User: The target is the ATP-dependent Clp protease adapter protein ClpS from Verrucomicrobiota: MNAVDAPAHEGQTRTKKKSDKPWQVVVLDDPVNLMEYVSRVLTNIFGFSTEKAKELMMAVHQKGRAVVWVGNREKAEMYVNQLHSAQLHATLDRAE

The starting binder is a nanobody: EVQLVESGGGLVQAGGSLRLSCVASGIIYSFENMAWYRQPPGNERDWVATILNSDTTYADSVKGRFTVSRDNAKNTLYLQMNSLEPEDTATYYCWDPTNQIWGQGTLVTVSS

Here is the predicted structure of the unmutated complex.
Amino acid sequence: MNAVDAPAHEGQTRTKKKSDKPWQVVVLDDPVNLMEYVSRVLTNIFGFSTEKAKELMMAVHQKGRAVVWVGNREKAEMYVNQLHSAQLHATLDRAE
Amino acid sequence: EVQLVESGGGLVQAGGSLRLSCVASGIIYSFENMAWYRQPPGNERDWVATILNSDTTYADSVKGRFTVSRDNAKNTLYLQMNSLEPEDTATYYCWDPTNQIWGQGTLVTVSS
């Protein structure tokens, strides 16, 4: 009379580990914003050196996108929101 | 051309500590936006930690046990790993997400 099969779904029968797969913050090309402005925004938000910010800006211009940060979802969303507040196109992707 | 080289891996007993290093060959490298990843045997790579300037972020599985730091004078990125567990066994990589440059990896084996 005992419900033997019920514990399989409610106990610790799930052996899946928490996923540590990161989120990427991606800046996208934007025909409206000047390249110098994009570079300055990247420096202001992420603290990149002038040289690194220019490299990333060139990648956005030449390849249409650049990854600027990787990590947990909460912080990645914070960075995307800051980029949007600076009127840059940005998105959040799962890293492979 | 920048090459990232990790070192400091090895065999350690559970509960032990190791410090990994990542250096860039060929030029001076700032390590301003870097990540650590690990690949357990037979599994995909997992994110471990990110450093952006002085701000660090950790995967839940290593939070409180691992610390990322940087020594700009030595042009070196570090991963201090404490309270190691067998589940931490993996090849550890440093990674530059903005230029998408992977290091060669260093093997860490944590025995019971």

With residues numbered sequentially along each chain, where does the nanobody sit?

Advisor: It covers the target's strand from Val67 to Gly71 and the neighbouring Phe46 and Phe48, with Lys21, Pro22, Lys52 and Lys75 around the edge. All three CDRs and part of the framework take part. Every structure and outcome here is computed, so experiments could tell a different story.

User: What is the verdict on L52F+T98N as a first step?

Advisor: Strongly detrimental, the prediction says. The binder's Leu52, in CDR2, lies against the target's Phe46, Phe48 and Trp69, while Thr98 in CDR3 meets the target's Leu56 and Val68. The variant cannot be placed reliably. A rigid ring may crowd the aromatic cluster, or asparagine may be too polar for its neighbours.

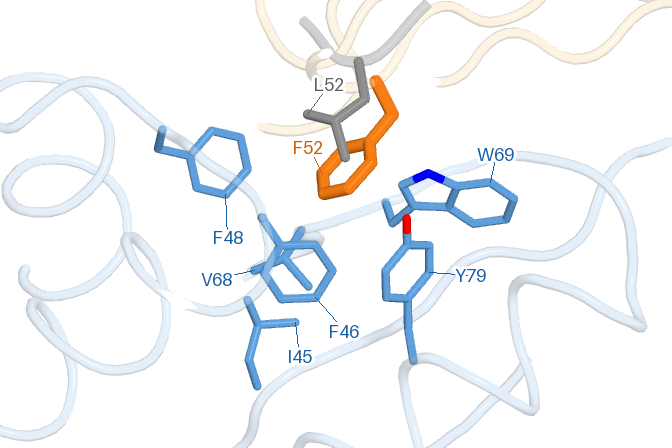
L52F near the target's Phe46, Phe48 and Trp69, with the old side chain gray, the new one orange and target residues blue. Dashes in these pictures mark polar contacts in a single prediction; some don't hold up in repeat predictions, and the text doesn't count them.

User: Does E32Q+L52I strengthen binding?

Advisor: No, predicted binding gets much weaker, and the binding position becomes uncertain. The binder's Glu32, in CDR1, touches the target's Phe48 and Lys52 and hydrogen-bonds to its Ser49 backbone. Glutamine removes the charge there, while isoleucine branches closer to the backbone than leucine and may fit the aromatics poorly.

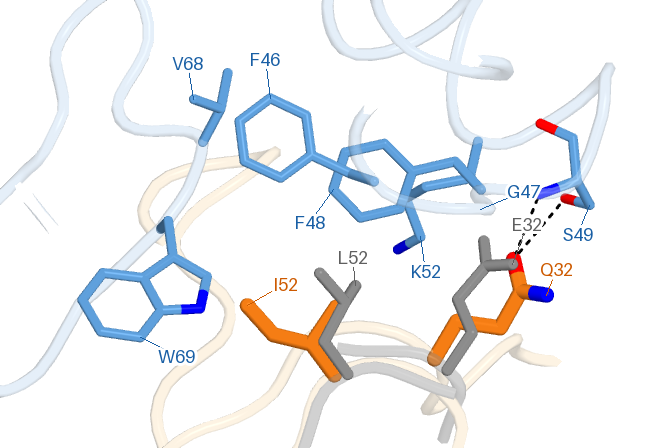
E32Q+L52I beside the target's Phe46, Phe48, Ser49 and Trp69.

User: Is L52S+D55W positive, negative or null for affinity?

Advisor: Most likely very negative, according to the model, which finds no dependable arrangement. Serine removes most of the binder's greasy Leu52 side chain, and tryptophan cannot form the salt bridge that Asp55 in CDR2 makes with the target's Lys75. Either loss could matter.

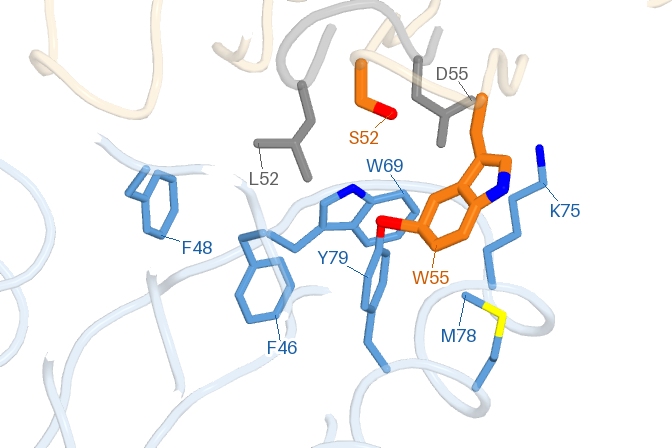
L52S+D55W with the target's Phe46, Trp69 and Lys75.

User: If E32L+T50I were made, would binding suffer?

Advisor: Yes, it is predicted to suffer badly, with no settled complex. The binder's Thr50, in CDR2, rests on the target's Trp69 and Val70 and hydrogen-bonds to the Val70 backbone. Isoleucine and leucine have no polar side-chain groups, so bonds to the target's backbone may be lost at both positions.

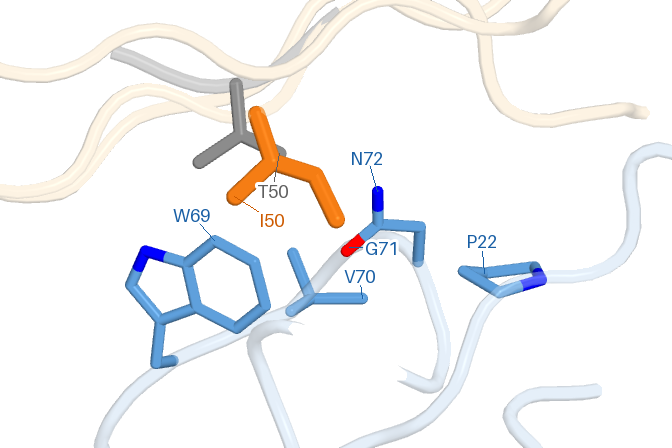
T50I, overlaid on the earlier design's pose, near the target's Trp69 and Val70.

User: What is the verdict on E32Q+N99D?

Advisor: Neutral in the prediction, so the starting design stays. The binder's Gln32 keeps contact with the target's Phe48 and bonds to the Gly47 backbone instead of Ser49, while the binder's Asn53 loses its own bond to Gly47. In CDR3, Asn99 only grazed the target's Lys52 and Glu55. Asp99 forms a salt bridge with the first but sits near the like charge of the second, so the effects may cancel. Since E32Q is tolerated here, L52I looks the likelier culprit earlier.

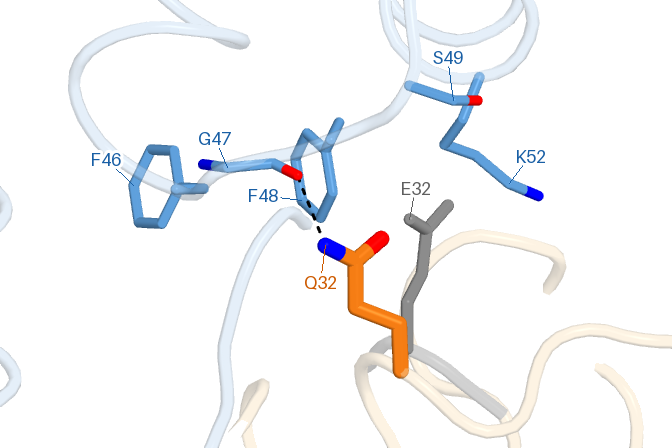
E32Q beside the target's Gly47, Phe48 and Ser49.

User: Does E32H+L52F strengthen binding?

Advisor: No, computed binding is far weaker, and the new contacts cannot be trusted. Rings replace the binder's Glu32 and Leu52, both of which touch the target's Phe48, so crowding is plausible.

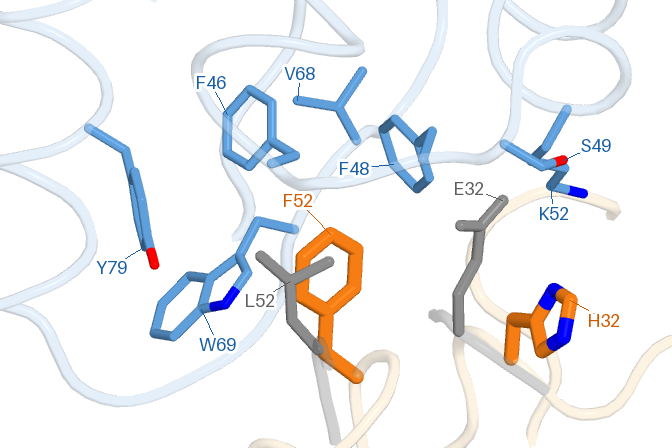
E32H+L52F around the target's Phe46, Phe48 and Ser49.

User: How would you rate T50L+W95L?

Advisor: Strongly negative, most likely, and the prediction gives no clear binding position. The binder's Thr50 and its CDR3 residue Trp95 both contact the target's Val70. These mutations remove a hydroxyl from one and a broad ring from the other, which may leave Val70 poorly held.

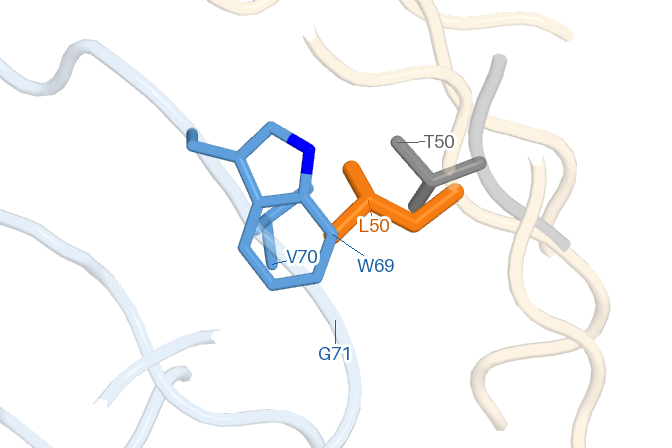
T50L, superimposed on the earlier design's pose, by the target's Trp69, Val70 and Gly71.

User: Would binding suffer with L52A+D55L?

Advisor: Yes, severely in the model, which cannot dock the variant with confidence. Alanine at binder position 52 is probably too short to reach across the target's aromatics, and leucine at 55 offers no charge to the target's Lys75.

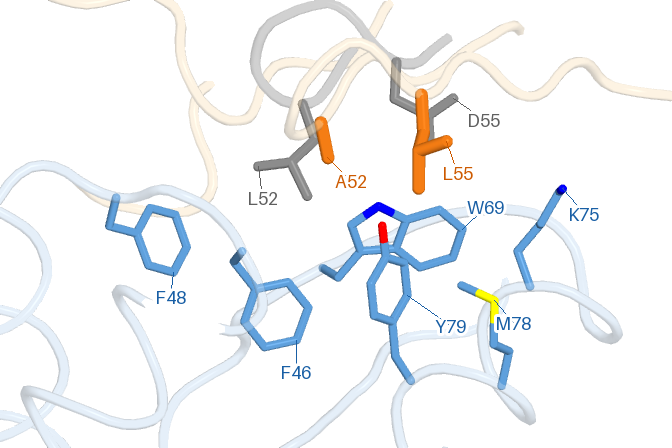
L52A+D55L near the target's Phe46, Trp69 and Lys75.

User: And the verdict on D55F+T98K?

Advisor: Predicted to be highly detrimental, with the complex left unresolved. The binder again loses the acid that pairs with the target's Lys75. It also swaps Thr98 for a long, positive side chain near the target's hydrophobic Leu56 and Val68, a possible second mismatch.

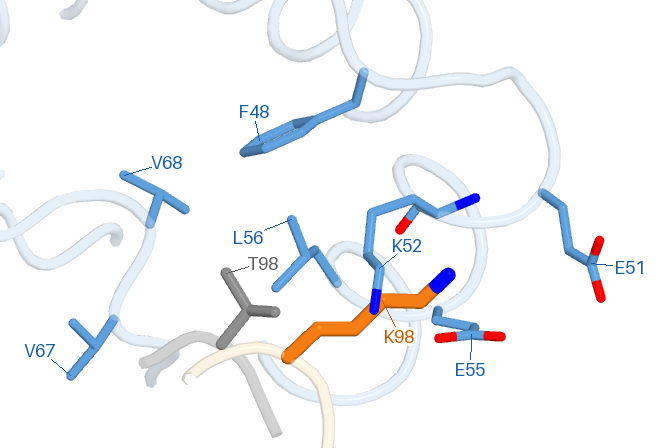
T98K, laid onto the earlier design's pose, near the target's Lys52, Leu56 and Val68.

User: Does F31M+N99S strengthen binding?

Advisor: Yes, it strengthens predicted binding and becomes the best design so far. Binder position 31, in CDR1, has no lasting target contact before or after, and Ser99 gives up the faint contact with the target's Lys52 and Glu55. The binder shifts: Glu32 trades the target's Ser49 and Lys52 for Gly47, and Trp47 leaves the target's Asn72. These contacts do not explain the gain.

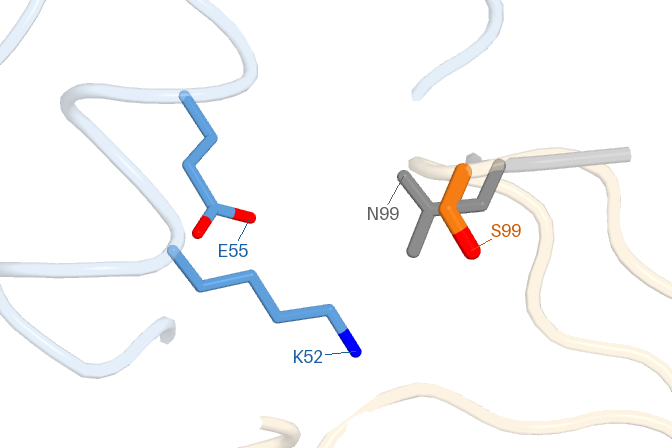
N99S with the target's Lys52 and Glu55.

User: On that new background, how does N33W+T57H rate?

Advisor: Very negative for predicted affinity, with no trustworthy placement. The binder's Asn33, in CDR1, touches the target's Phe48 and bonds to its Val68 backbone, and Thr57 in CDR2 touches the target's Asn72 and bonds to Lys75. Larger rings may not fit where these small polar residues do.

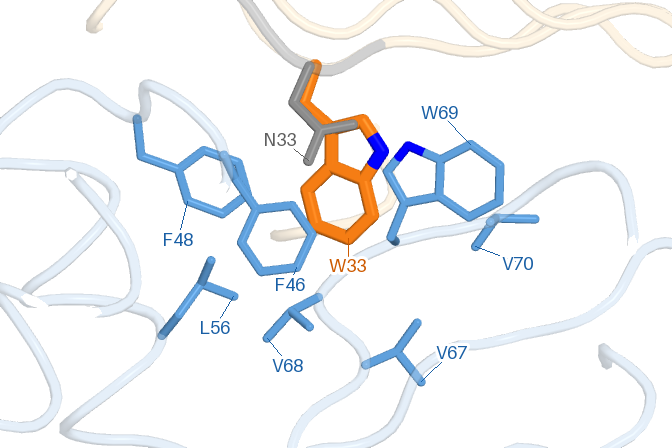
N33W by the target's Phe48, Val68 and Trp69.

User: If L52M+D55Y were made, would binding suffer?

Advisor: Yes, a steep drop is expected, and the docking is uncertain. The binder's Leu52 now meets the target's Phe46, Trp69 and Tyr79. Methionine is similarly greasy but unbranched, and tyrosine forfeits the salt bridge to the target's Lys75. Their effects cannot be separated.

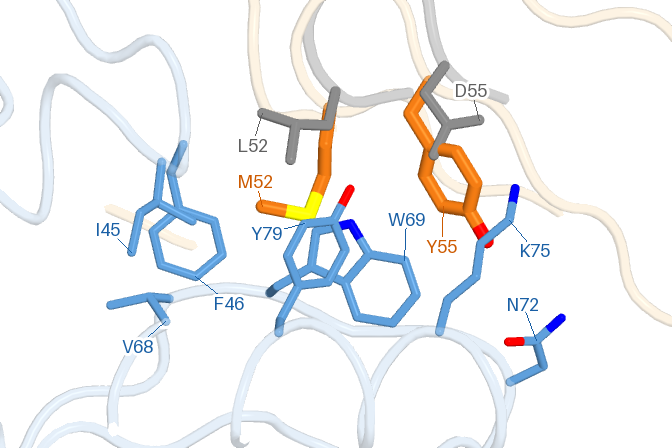
L52M+D55Y, overlaid on the earlier design's pose, near the target's Phe46, Trp69, Lys75 and Tyr79.

User: What is the verdict on S30T+N33L?

Advisor: Beneficial in the model, so both mutations join the best design so far. The binder's Leu33 gives up asparagine's backbone bond but nestles against the target's Phe48, Val68 and Trp69, a nonpolar patch that plausibly suits it. Ser30 in CDR1 only brushed the target's Ser49 and Lys52, and Thr30 makes no stable contact. The binder shifts too: Glu32 leaves the target's Gly47 and bonds to both the backbone and side chain of Ser49, while Leu52 leaves the target's Tyr79. Leu33 is an appealing explanation, but it is not tested alone.

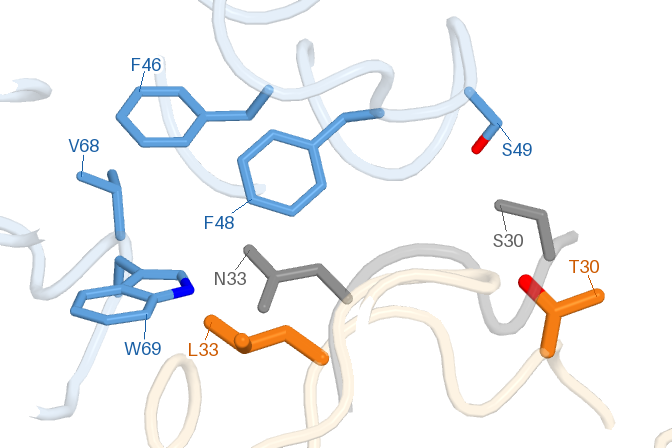
S30T+N33L beside the target's Phe48, Ser49, Val68 and Trp69.

User: Does L33Y+A35I strengthen binding?

Advisor: No, predicted binding is much weaker. The binder's Tyr33 keeps leucine's partners and adds bonds to the target's Val68 and Trp69 backbone, while Ile35 in CDR1 presses on the target's Val70, which alanine hardly reached. However, the binder's Thr50 stops resting on that valine, and Leu52 loses the target's Trp69. The added bulk may displace more useful contacts.

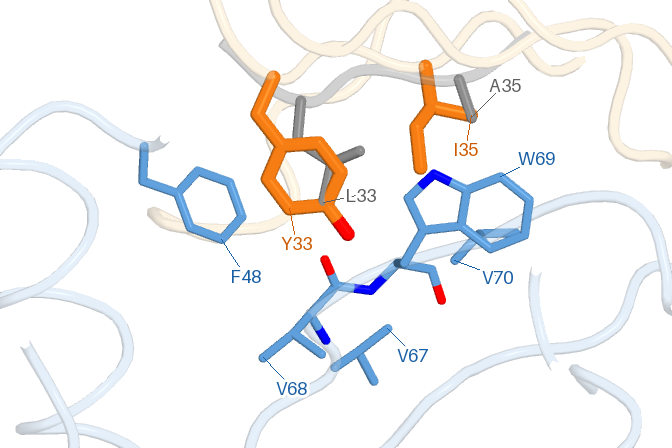
L33Y+A35I against the target's Phe48, Val68, Trp69 and Val70.

User: Is L33Q+T98V positive, negative or null?

Advisor: Most likely strongly negative, going by the prediction. The binder's Gln33 bonds to the target's Val68 and Val70 backbone and still touches Trp69, but loses Phe48, as does the binder's Leu52. Val98 reaches the target's Phe48 and keeps Leu56, yet lacks threonine's hydrogen bond to the target's Lys52. New backbone bonds apparently do not repay these losses.

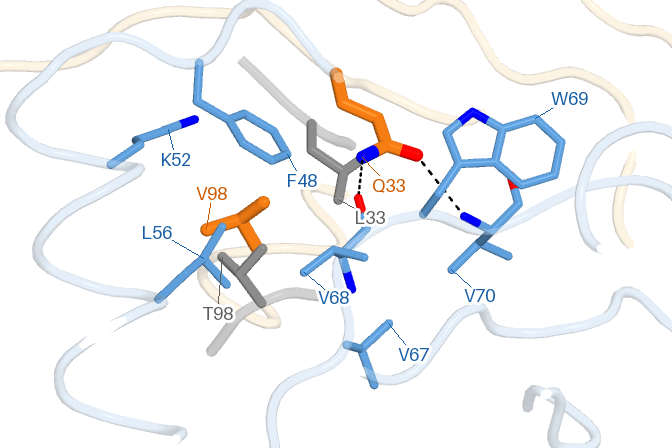
L33Q+T98V with the target's Phe48, Lys52, Leu56 and Val68.

User: Would binding suffer with Y29K+P97V?

Advisor: No, predicted binding actually improves, making this the best design so far. Binder position 29, in CDR1, stays clear of the target, and Val97 in CDR3 leans on the target's Val70 as proline did. The binder's Thr98 gains close contact with the target's Lys52, and framework Glu44 no longer sits near the like-charged Glu96 of the target. Replacing proline may let the loop settle better, though Lys29 could contribute.

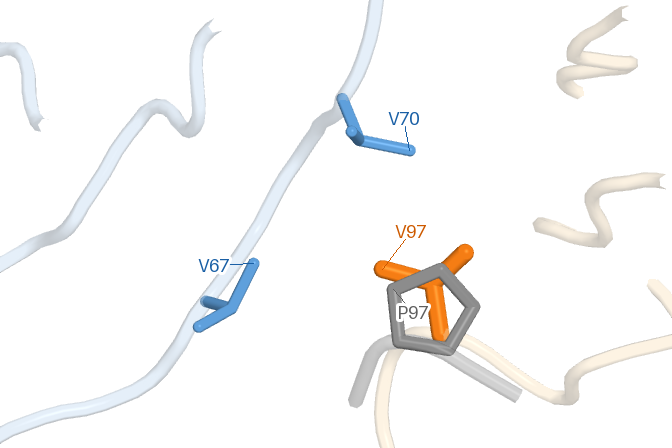
P97V next to the target's Val67 and Val70.

User: What is the verdict on A35W+L52W?

Advisor: Heavily detrimental, as computed, with no convincing bound arrangement. The binder's Ala35 just reaches the target's Val70, and Leu52 already sits against the target's three aromatics. Two tryptophans probably need more room than is available.

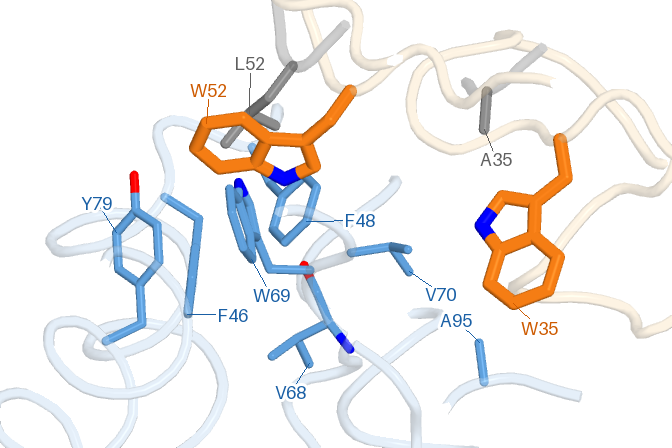
A35W+L52W among the target's Phe46, Phe48, Trp69 and Val70.

User: Does T50F+L52N strengthen binding?

Advisor: No, modelled binding falls sharply. The binder's Phe50 touches the target's Pro22 and Val70 but loses the Val70 backbone bond. Asn52 takes over that bond and keeps the target's Trp69, yet abandons Phe46 and Phe48. The binder shifts, its Tyr37 leaves the target's Pro22, and its Glu44 pairs with the target's Lys18 instead of Lys21. Poorer coverage of the aromatics is a plausible cause.

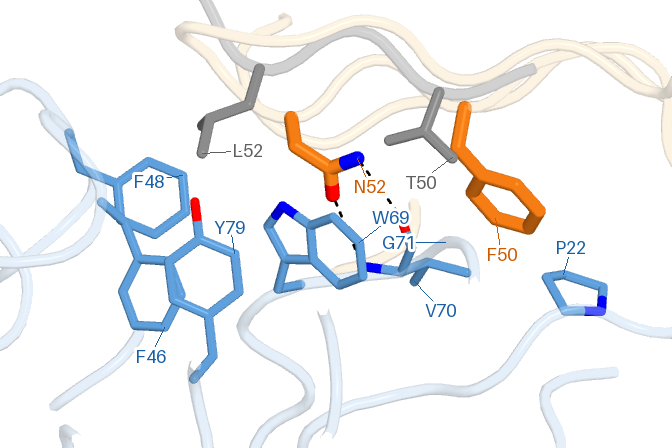
T50F+L52N near the target's Pro22, Phe46, Trp69 and Val70.

User: How would you rate E32D+V97A?

Advisor: Very negative, most likely, on the model's evidence. The binder's Asp32 keeps both bonds to the target's Ser49, and Asp96 gains a salt bridge with the target's Lys52. But Ala97 loses the target's Val70 and only skims Val67, and the binder's Trp47 leaves the target's Asn72. Uncovering Val70 seems the likelier cause, although the shorter acid may also matter.

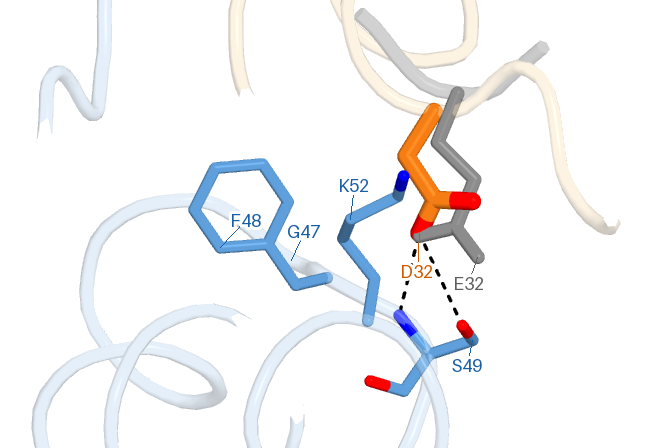
E32D beside the target's Phe48, Ser49 and Lys52.

User: Which design is best overall?

Advisor: The one carrying Y29K+S30T+F31M+N33L+P97V+N99S. It is predicted to bind far better than the start, with a confidently modelled interface.

Its sequence is: EVQLVESGGGLVQAGGSLRLSCVASGIIKTMELMAWYRQPPGNERDWVATILNSDTTYADSVKGRFTVSRDNAKNTLYLQMNSLEPEDTATYYCWDVTSQIWGQGTLVTVSS

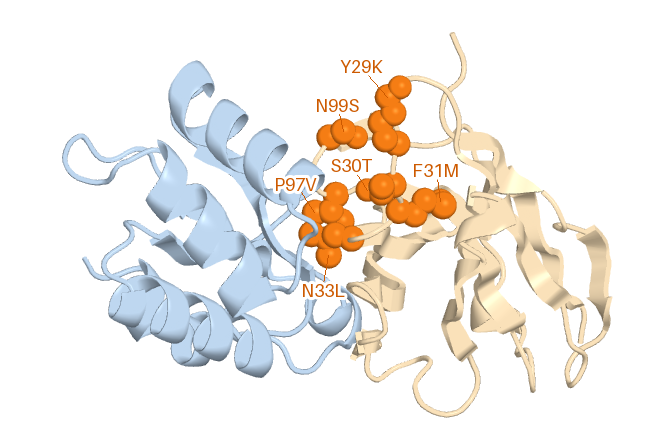
The final complex, with the target pale blue, the binder pale orange and side chains that differ from the start as orange spheres.

User: So what does this target want from a binder?

Advisor: The predictions favor moderately sized hydrophobic side chains in the centre: leucines at binder positions 33 and 52 for the target's Phe46, Phe48, Val68 and Trp69, and Trp95 and Val97 over its Val70. The binder's Thr50 adds a bond to that valine's backbone, while framework Tyr37 and Trp47 cover the target's Pro22.

Around the rim they favor polar partners: the binder's Glu32 for the target's Ser49, Asn53 for the Gly47 backbone, Thr98 for Lys52, Asp55 and Thr57 for Lys75, and Glu44 and Asp46 for Lys21.

They argue against replacing the binder's Leu52 or Thr50, removing the charge at 55, adding bulk at 35, shrinking 97, or putting large rings at 33. Mutations always come in pairs here, so each preference is an inference, and extra hydrogen bonds alone do not guarantee better predicted binding.